# Fitting a minibinder to an ArsR family regulator

The surface this minibinder covers on its target, an ArsR family transcriptional regulator, is mostly helical. Alanines and larger nonpolar side chains form a patch, with basic, acidic and polar residues around it.

Target sequence: MAYFDDMTEQEIRQNKAIRGYIVRALAKGNQNSLLVRQITNALLADNLITVPDISKQLSYLEDGGYIEFTDKRATAYNAYRRDAVIQLTKAGVDLVEGTRDDPGVDV

Starting binder sequence: SNRLYESDLGFMLEMFLEHLERQNPGVAGPVAKARKLAEEAVAKIAALDLSEEERQRREREAFDQVKDAFEARVRAQ

This is the structural model for those sequences.
Amino acid sequence: MAYFDDMTEQEIRQNKAIRGYIVRALAKGNQNSLLVRQITNALLADNLITVPDISKQLSYLEDGGYIEFTDKRATAYNAYRRDAVIQLTKAGVDLVEGTRDDPGVDV
Amino acid sequence: SNRLYESDLGFMLEMFLEHLERQNPGVAGPVAKARKLAEEAVAKIAALDLSEEERQRREREAFDQVKDAFEARVRAQ
């Protein structure tokens, strides 16, 4: 049980870190926006992910109201294939600036 | 001023440095120096009237040197 719990805690911590990384990255982009490809490549280069698939984290952030896709046809699950642009919402900016808190996002 | 994340290569370097400092506050000194050296390189390259291809090549070379020096400083701590 201890080994299983340690692995689960690491996965939760990693997810929070990836989500925080994504919102901080967007805040550096022009108009708080970046291509999903740009963010994915940075995450790969920093060894936070091992495959170019961040759909789960994008879904989490979209459901939380922190990001949106500028193309109405894009979803978290097709965003990489469609080379989508994602942008911080007002709530996403509040997270990055520290005026809003979410325990699921380690900003 | 010429911020790192005005180019794709600079963006990736900034995210790399930010990520490492968040993981290990003990590298804050090396990170601050690496960021300063990279920003100085960007400013020097921007002052040259280079083609976009030459600018990117020079940035890649400069940032590789910055990363190598950073890693050496961290190892020496």

All structures and binding effects described here are computed predictions, not measurements.

The binder initially lays its first helix across the patch. Its F11 rests on target A25, L34 and A42, and its M15 on target Y21, A25 and K28. Further along, binder E18 pairs with target R24 and K28, while binder H19 lies against target D46 and L48. Each mutant carries swaps in the binder and is compared with the parent sequence, meaning the best design so far.

## 1. Y5I/D8A/F11L/E18S

What happens with Y5I in the opening loop and D8A/F11L/E18S in the first helix? The mutant ranks worse.

Binder L11 reaches target Q38 and A42 but misses A25 and L34, which phenylalanine covered. Binder S18 hydrogen-bonds to target K28 in place of glutamate's salt bridges, and the binder shifts. Reduced nonpolar coverage and lost charge pairing may both contribute.

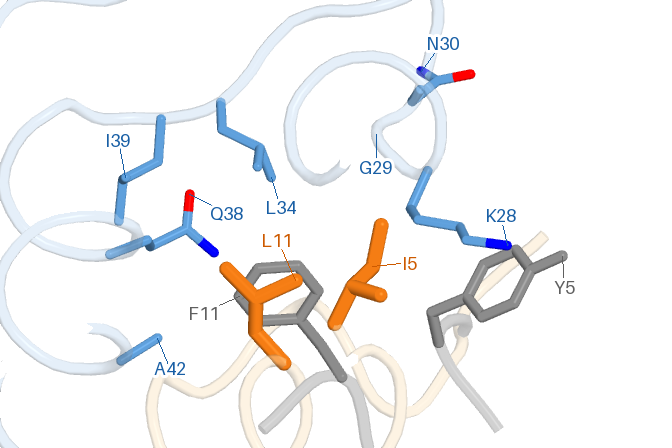
F11L and Y5I near target K28, L34, Q38 and A42, with old side chains gray, new ones orange and target residues blue. The close-ups each come from a single predicted structure, whose polar contacts are dashed; a bond that most other predictions lack is treated as absent in the text.

## 2. M15D/F16K

How does the first helix respond to the charges of M15D/F16K? Predicted binding is greatly reduced.

In the parent sequence, M15 lies on target Y21, A25 and K28, while F16 only grazes target D46. The mutant cannot be placed reliably, so its contacts are unknown. Stripping water from an aspartate to set it on a largely nonpolar surface is a plausible cost.

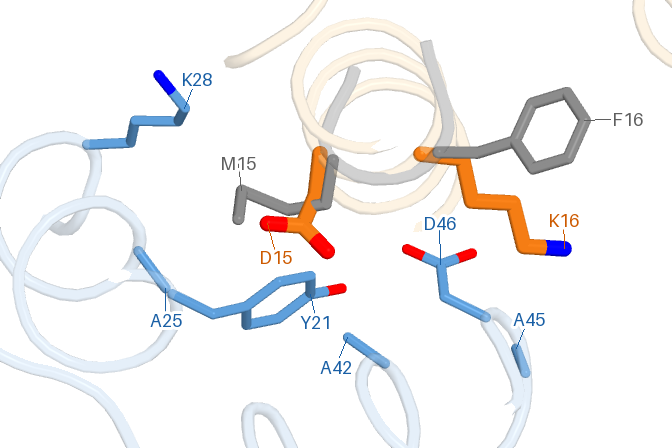
M15D and F16K overlaid on the parent's pose, near target Y21, A25, K28 and D46.

## 3. M15V

What about M15V alone, which keeps the position nonpolar? It ranks far worse, with no dependable binding arrangement.

Here the loss belongs to one swap. Valine is short, branches near the backbone and is less suited to helices. It probably cannot span target Y21, A25 and K28 as the long, flexible methionine does.

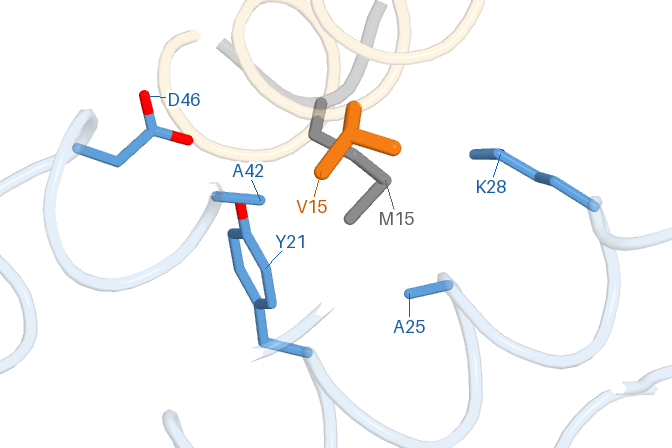
M15V superimposed on the parent's pose beside target Y21, A25 and K28.

## 4. M15H/F16V

How does M15H/F16V fare, with a ring at position 15 and a smaller neighbor? It is expected to reduce affinity sharply.

No trustworthy placement emerges. Histidine is larger than valine, but its rigid, polar ring may be a poor match for the surface around target Y21 and A25. The share due to F16V cannot be separated.

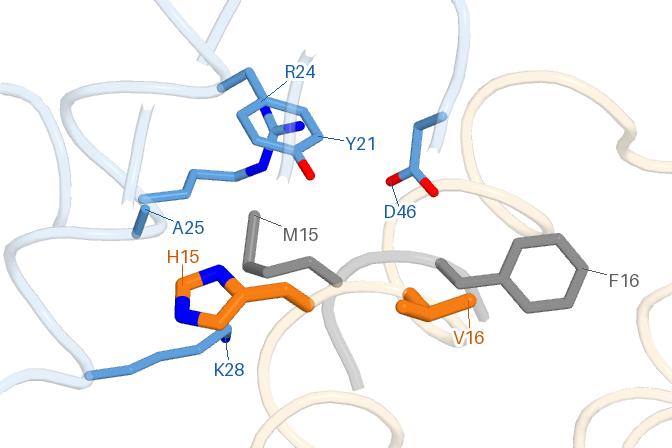
M15H and F16V laid onto the parent's pose, with target Y21, A25, K28 and D46.

## 5. N2G/Y5W/H19R/K67R

What follows from N2G/Y5W/H19R/K67R, spread over the opening loop and the first and third helices? Predicted binding is improved, and this mutant becomes the parent sequence.

Binder R19 keeps histidine's packing against target D46 and L48 and adds a salt bridge to D46. Binder W5 gives up tyrosine's contact with target K28, and positions 2 and 67 still make no lasting contact. Elsewhere, binder E14 pairs with target K28 and binder F63 meets target A45, though binder D8 loses its hydrogen bond to target Q38. The new charge pairing is an attractive explanation, but no swap is tested alone.

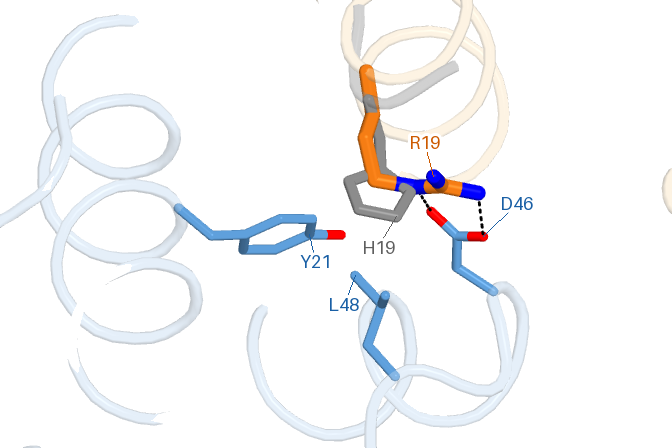
H19R beside target Y21, D46 and L48.

## 6. F11N/F16N/R19N/F63S

What if F11N/F16N/R19N/F63S replaces large side chains with small polar ones? The mutant ranks far worse.

The parent's F11 covers target A25, L34 and A42, its F16 and R19 meet target D46, and its F63 touches target A45. The mutant has no reliable pose, probably because so much packing surface disappears along with R19's charge.

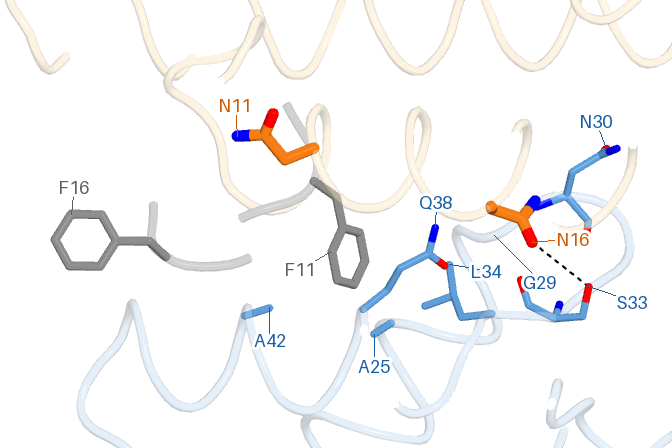
F11N and F16N, with target A25, L34, Q38 and A42.

## 7. W5Y/E14D/R19K/R22E

How do three conservative swaps and a charge reversal, W5Y/E14D/R19K/R22E, play out? Predicted binding falls steeply.

Binder Y5 touches target K28 and L34, but the shorter D14 hardly reaches K28. Binder K19 leaves target D46 and sits near the like-charged target R24. Binder E22 might be expected to attract R24, yet it makes no stable contact, and arginine's hydrogen bond to the target V107 backbone is gone. Keeping a charge, it seems, does not guarantee keeping its partner.

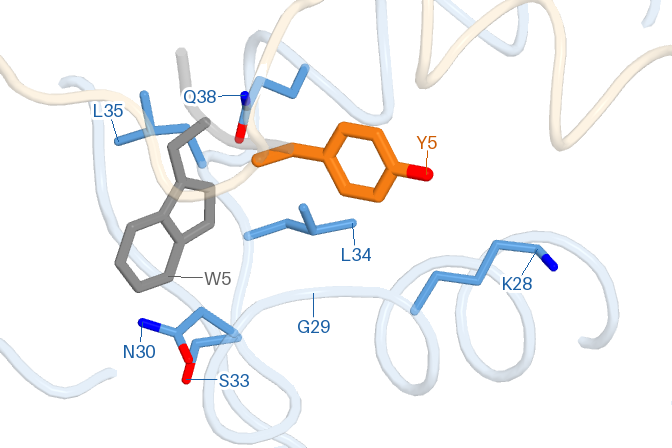
W5Y near target K28, L34 and Q38.

## 8. E18Q/F63E

What comes of E18Q/F63E, which removes an acid from the first helix and adds one to the third? A large drop in affinity is expected.

The mutant's position on the target is uncertain. Glutamine cannot reproduce binder E18's salt bridges to target R24 and K28, and E63 puts a charge where phenylalanine lay against target A45. Either swap could be responsible.

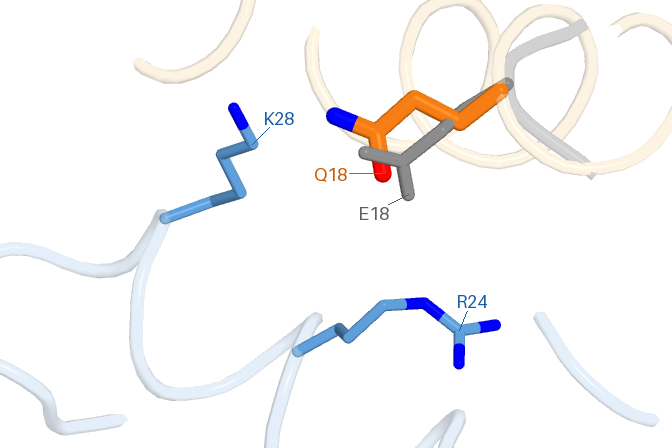
E18Q with target R24 and K28.

## 9. L20R

What does L20R do in the first helix? It is expected to enhance affinity, and it joins the parent sequence.

Leucine made no lasting contact, whereas arginine forms a salt bridge with target D46. Binder R19 stops packing against D46 but keeps its own salt bridge there. This lone swap suggests that a long, charged side chain can extend the interface from a previously unused position.

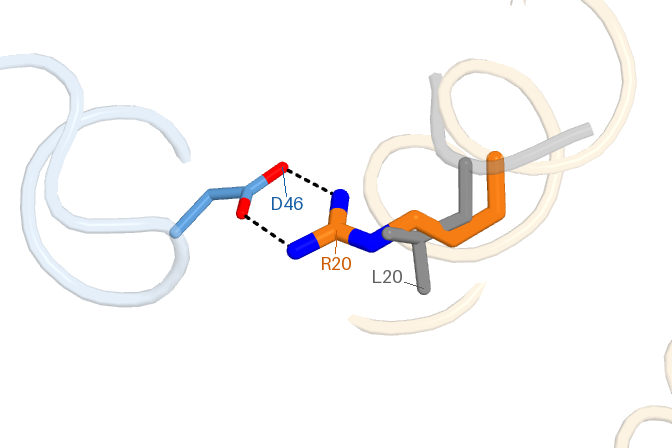
L20R beside target D46.

## 10. E14D/R22Y

Where does E14D/R22Y land, with a shorter acid and an aromatic ring in the first helix? It ranks worse.

Binder D14 keeps the salt bridge to target K28 but loses the packing. Binder Y22 still hydrogen-bonds to the target V107 backbone but no longer lies against target R24, which also loses its salt bridge with binder E18. These losses apparently outweigh any relief from separating the like-charged arginines.

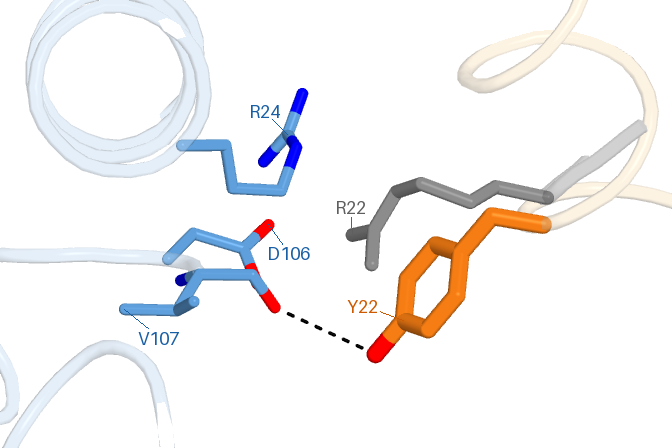
R22Y near target R24, D106 and V107.

## 11. E18Y/R19Y/R20Y/R22S

Suppose E18Y/R19Y/R20Y/R22S makes this charged stretch of helix neutral: what then? Predicted binding is much reduced.

Binder Y18 leans on target K28, and binder Y19 touches target Y21 and hydrogen-bonds to target R24. Binder Y20 and S22 find no steady partners. The binder shifts, and the salt bridges from its positions 14, 18, 19 and 20 vanish. The tyrosine contacts seem a poor exchange for that charge pairing.

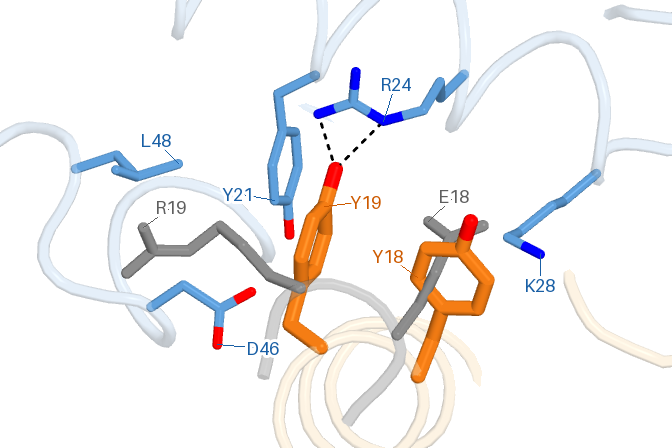
R19Y and E18Y among target Y21, R24, K28, D46 and L48.

## 12. G10E/M12S

What is the effect of G10E/M12S, early in the first helix? The mutant ranks better and is carried forward as the parent sequence.

Binder E10, like the glycine before it, has no stable target contact. Binder S12 touches only target A42, where methionine also reached N41 and A45. Meanwhile, the opening loop gains hydrogen bonds, from the binder R3 backbone to the backbone of target K28 and N30, and from the binder W5 backbone to target Q38. A smaller residue 12 may let the loop settle, or replacing glycine may steady the helix.

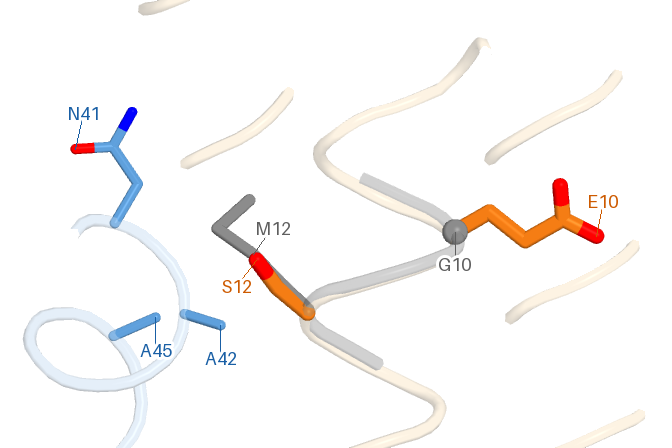
M12S and G10E, with target N41, A42 and A45.

## 13. F16I/E18R/R22I/F63A

How does F16I/E18R/R22I/F63A compare, mixing a charge reversal with aliphatic swaps? It ranks far below the parent sequence.

Binder R18 now brings a positive charge near target K28, where glutamate formed a salt bridge. Binder I16 touches target A45 and D46, but binder I22 and A63 disengage. The pose moves and binder R3 loses its backbone hydrogen bonds. Repulsion and lost packing probably act together.

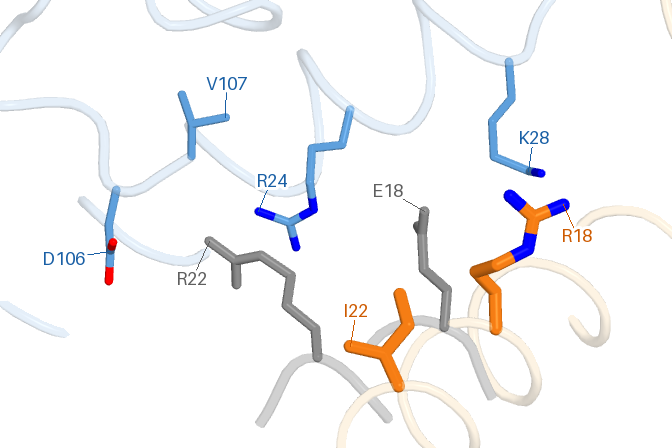
R22I and E18R near target R24, K28, D106 and V107.

## 14. R3Q/E14D/M15F/F16N

What results when R3Q in the loop accompanies E14D/M15F/F16N in the helix? Expected affinity is greatly reduced, and the modelled placement is unreliable.

Phenylalanine is nonpolar but may be too bulky and rigid for methionine's site on target Y21, A25 and K28. The other swaps alter residues that contact target K28, N30 and D46, so M15F cannot take all the blame.

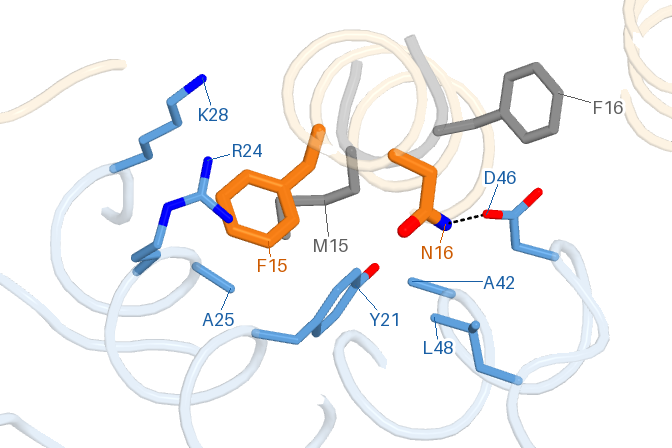
M15F and F16N with target Y21, A25, K28 and D46.

## 15. D8S

What does D8S do at the start of the first helix? Predicted binding is essentially unchanged, and the parent sequence keeps D8.

Aspartate hydrogen-bonds to target Q38, whereas serine only brushes it. The bond from the binder W5 backbone to Q38 also disappears, suggesting that these polar contacts add little here.

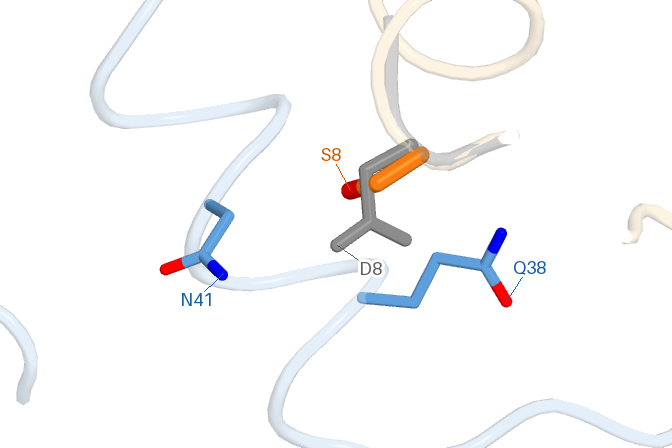
D8S beside target Q38 and N41.

## 16. S7T/R22P

What happens with S7T/R22P, one swap in the loop and one in the first helix? The mutant ranks far worse.

Binder T7, like serine, only skims target Q38. Binder P22 loses arginine's contacts with target R24 and the V107 backbone. Proline also lacks the backbone NH that a helix uses for hydrogen bonding, making R22P the likelier cause, though it is not tested alone.

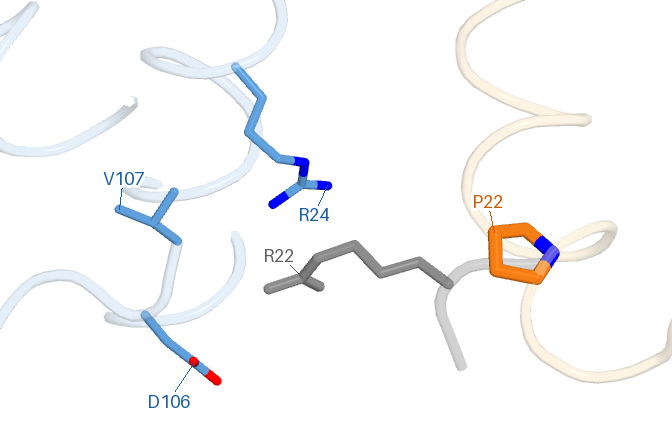
R22P near target R24, D106 and V107.

## The resulting design and what the target favors

The best design is mutant 12, which carries N2G/Y5W/G10E/M12S/H19R/L20R/K67R relative to the start. It ranks far better than the starting binder, and its interface is predicted with confidence.

Final binder sequence: SGRLWESDLEFSLEMFLERRERQNPGVAGPVAKARKLAEEAVAKIAALDLSEEERQRREREAFDQVRDAFEARVRAQ

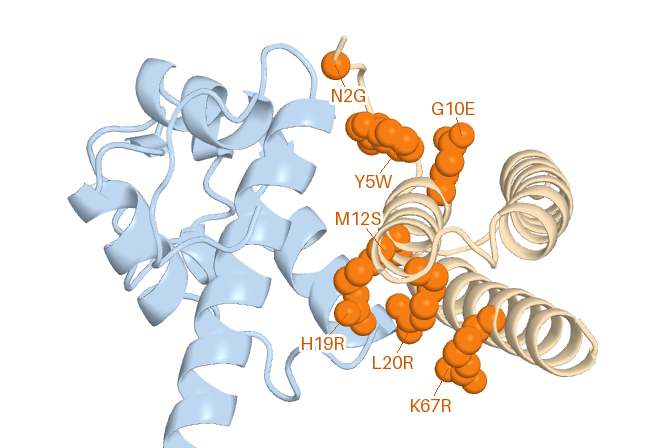
The whole final complex, with the target pale blue, the binder pale orange and side chains that differ from the start as orange spheres.

The predictions favor a nonpolar center on the binder's first helix. Methionine suits position 15, against target Y21, A25 and K28, where even valine alone causes a large predicted loss. Binder F11 covers target A25, L34, Q38 and A42, supported by binder F16 on target D46 and binder F63 on target A45, although the evidence for these rings comes from combined swaps.

Around that center, the predictions favor long, charged side chains: binder E14 and E18 for target K28, binder R19 and R20 for target D46, and binder R22 for the target V107 backbone. Of these, only R20 has its benefit isolated. Binder S12 together with E10 is also favored and comes with new backbone contacts from the opening loop, while position 8 accepts either aspartate or serine.

The changes to avoid, on these predictions, are replacing binder M15, trading the aromatic rings for small or polar residues, shortening E14, neutralizing or reversing the paired charges, and giving up arginine at position 22.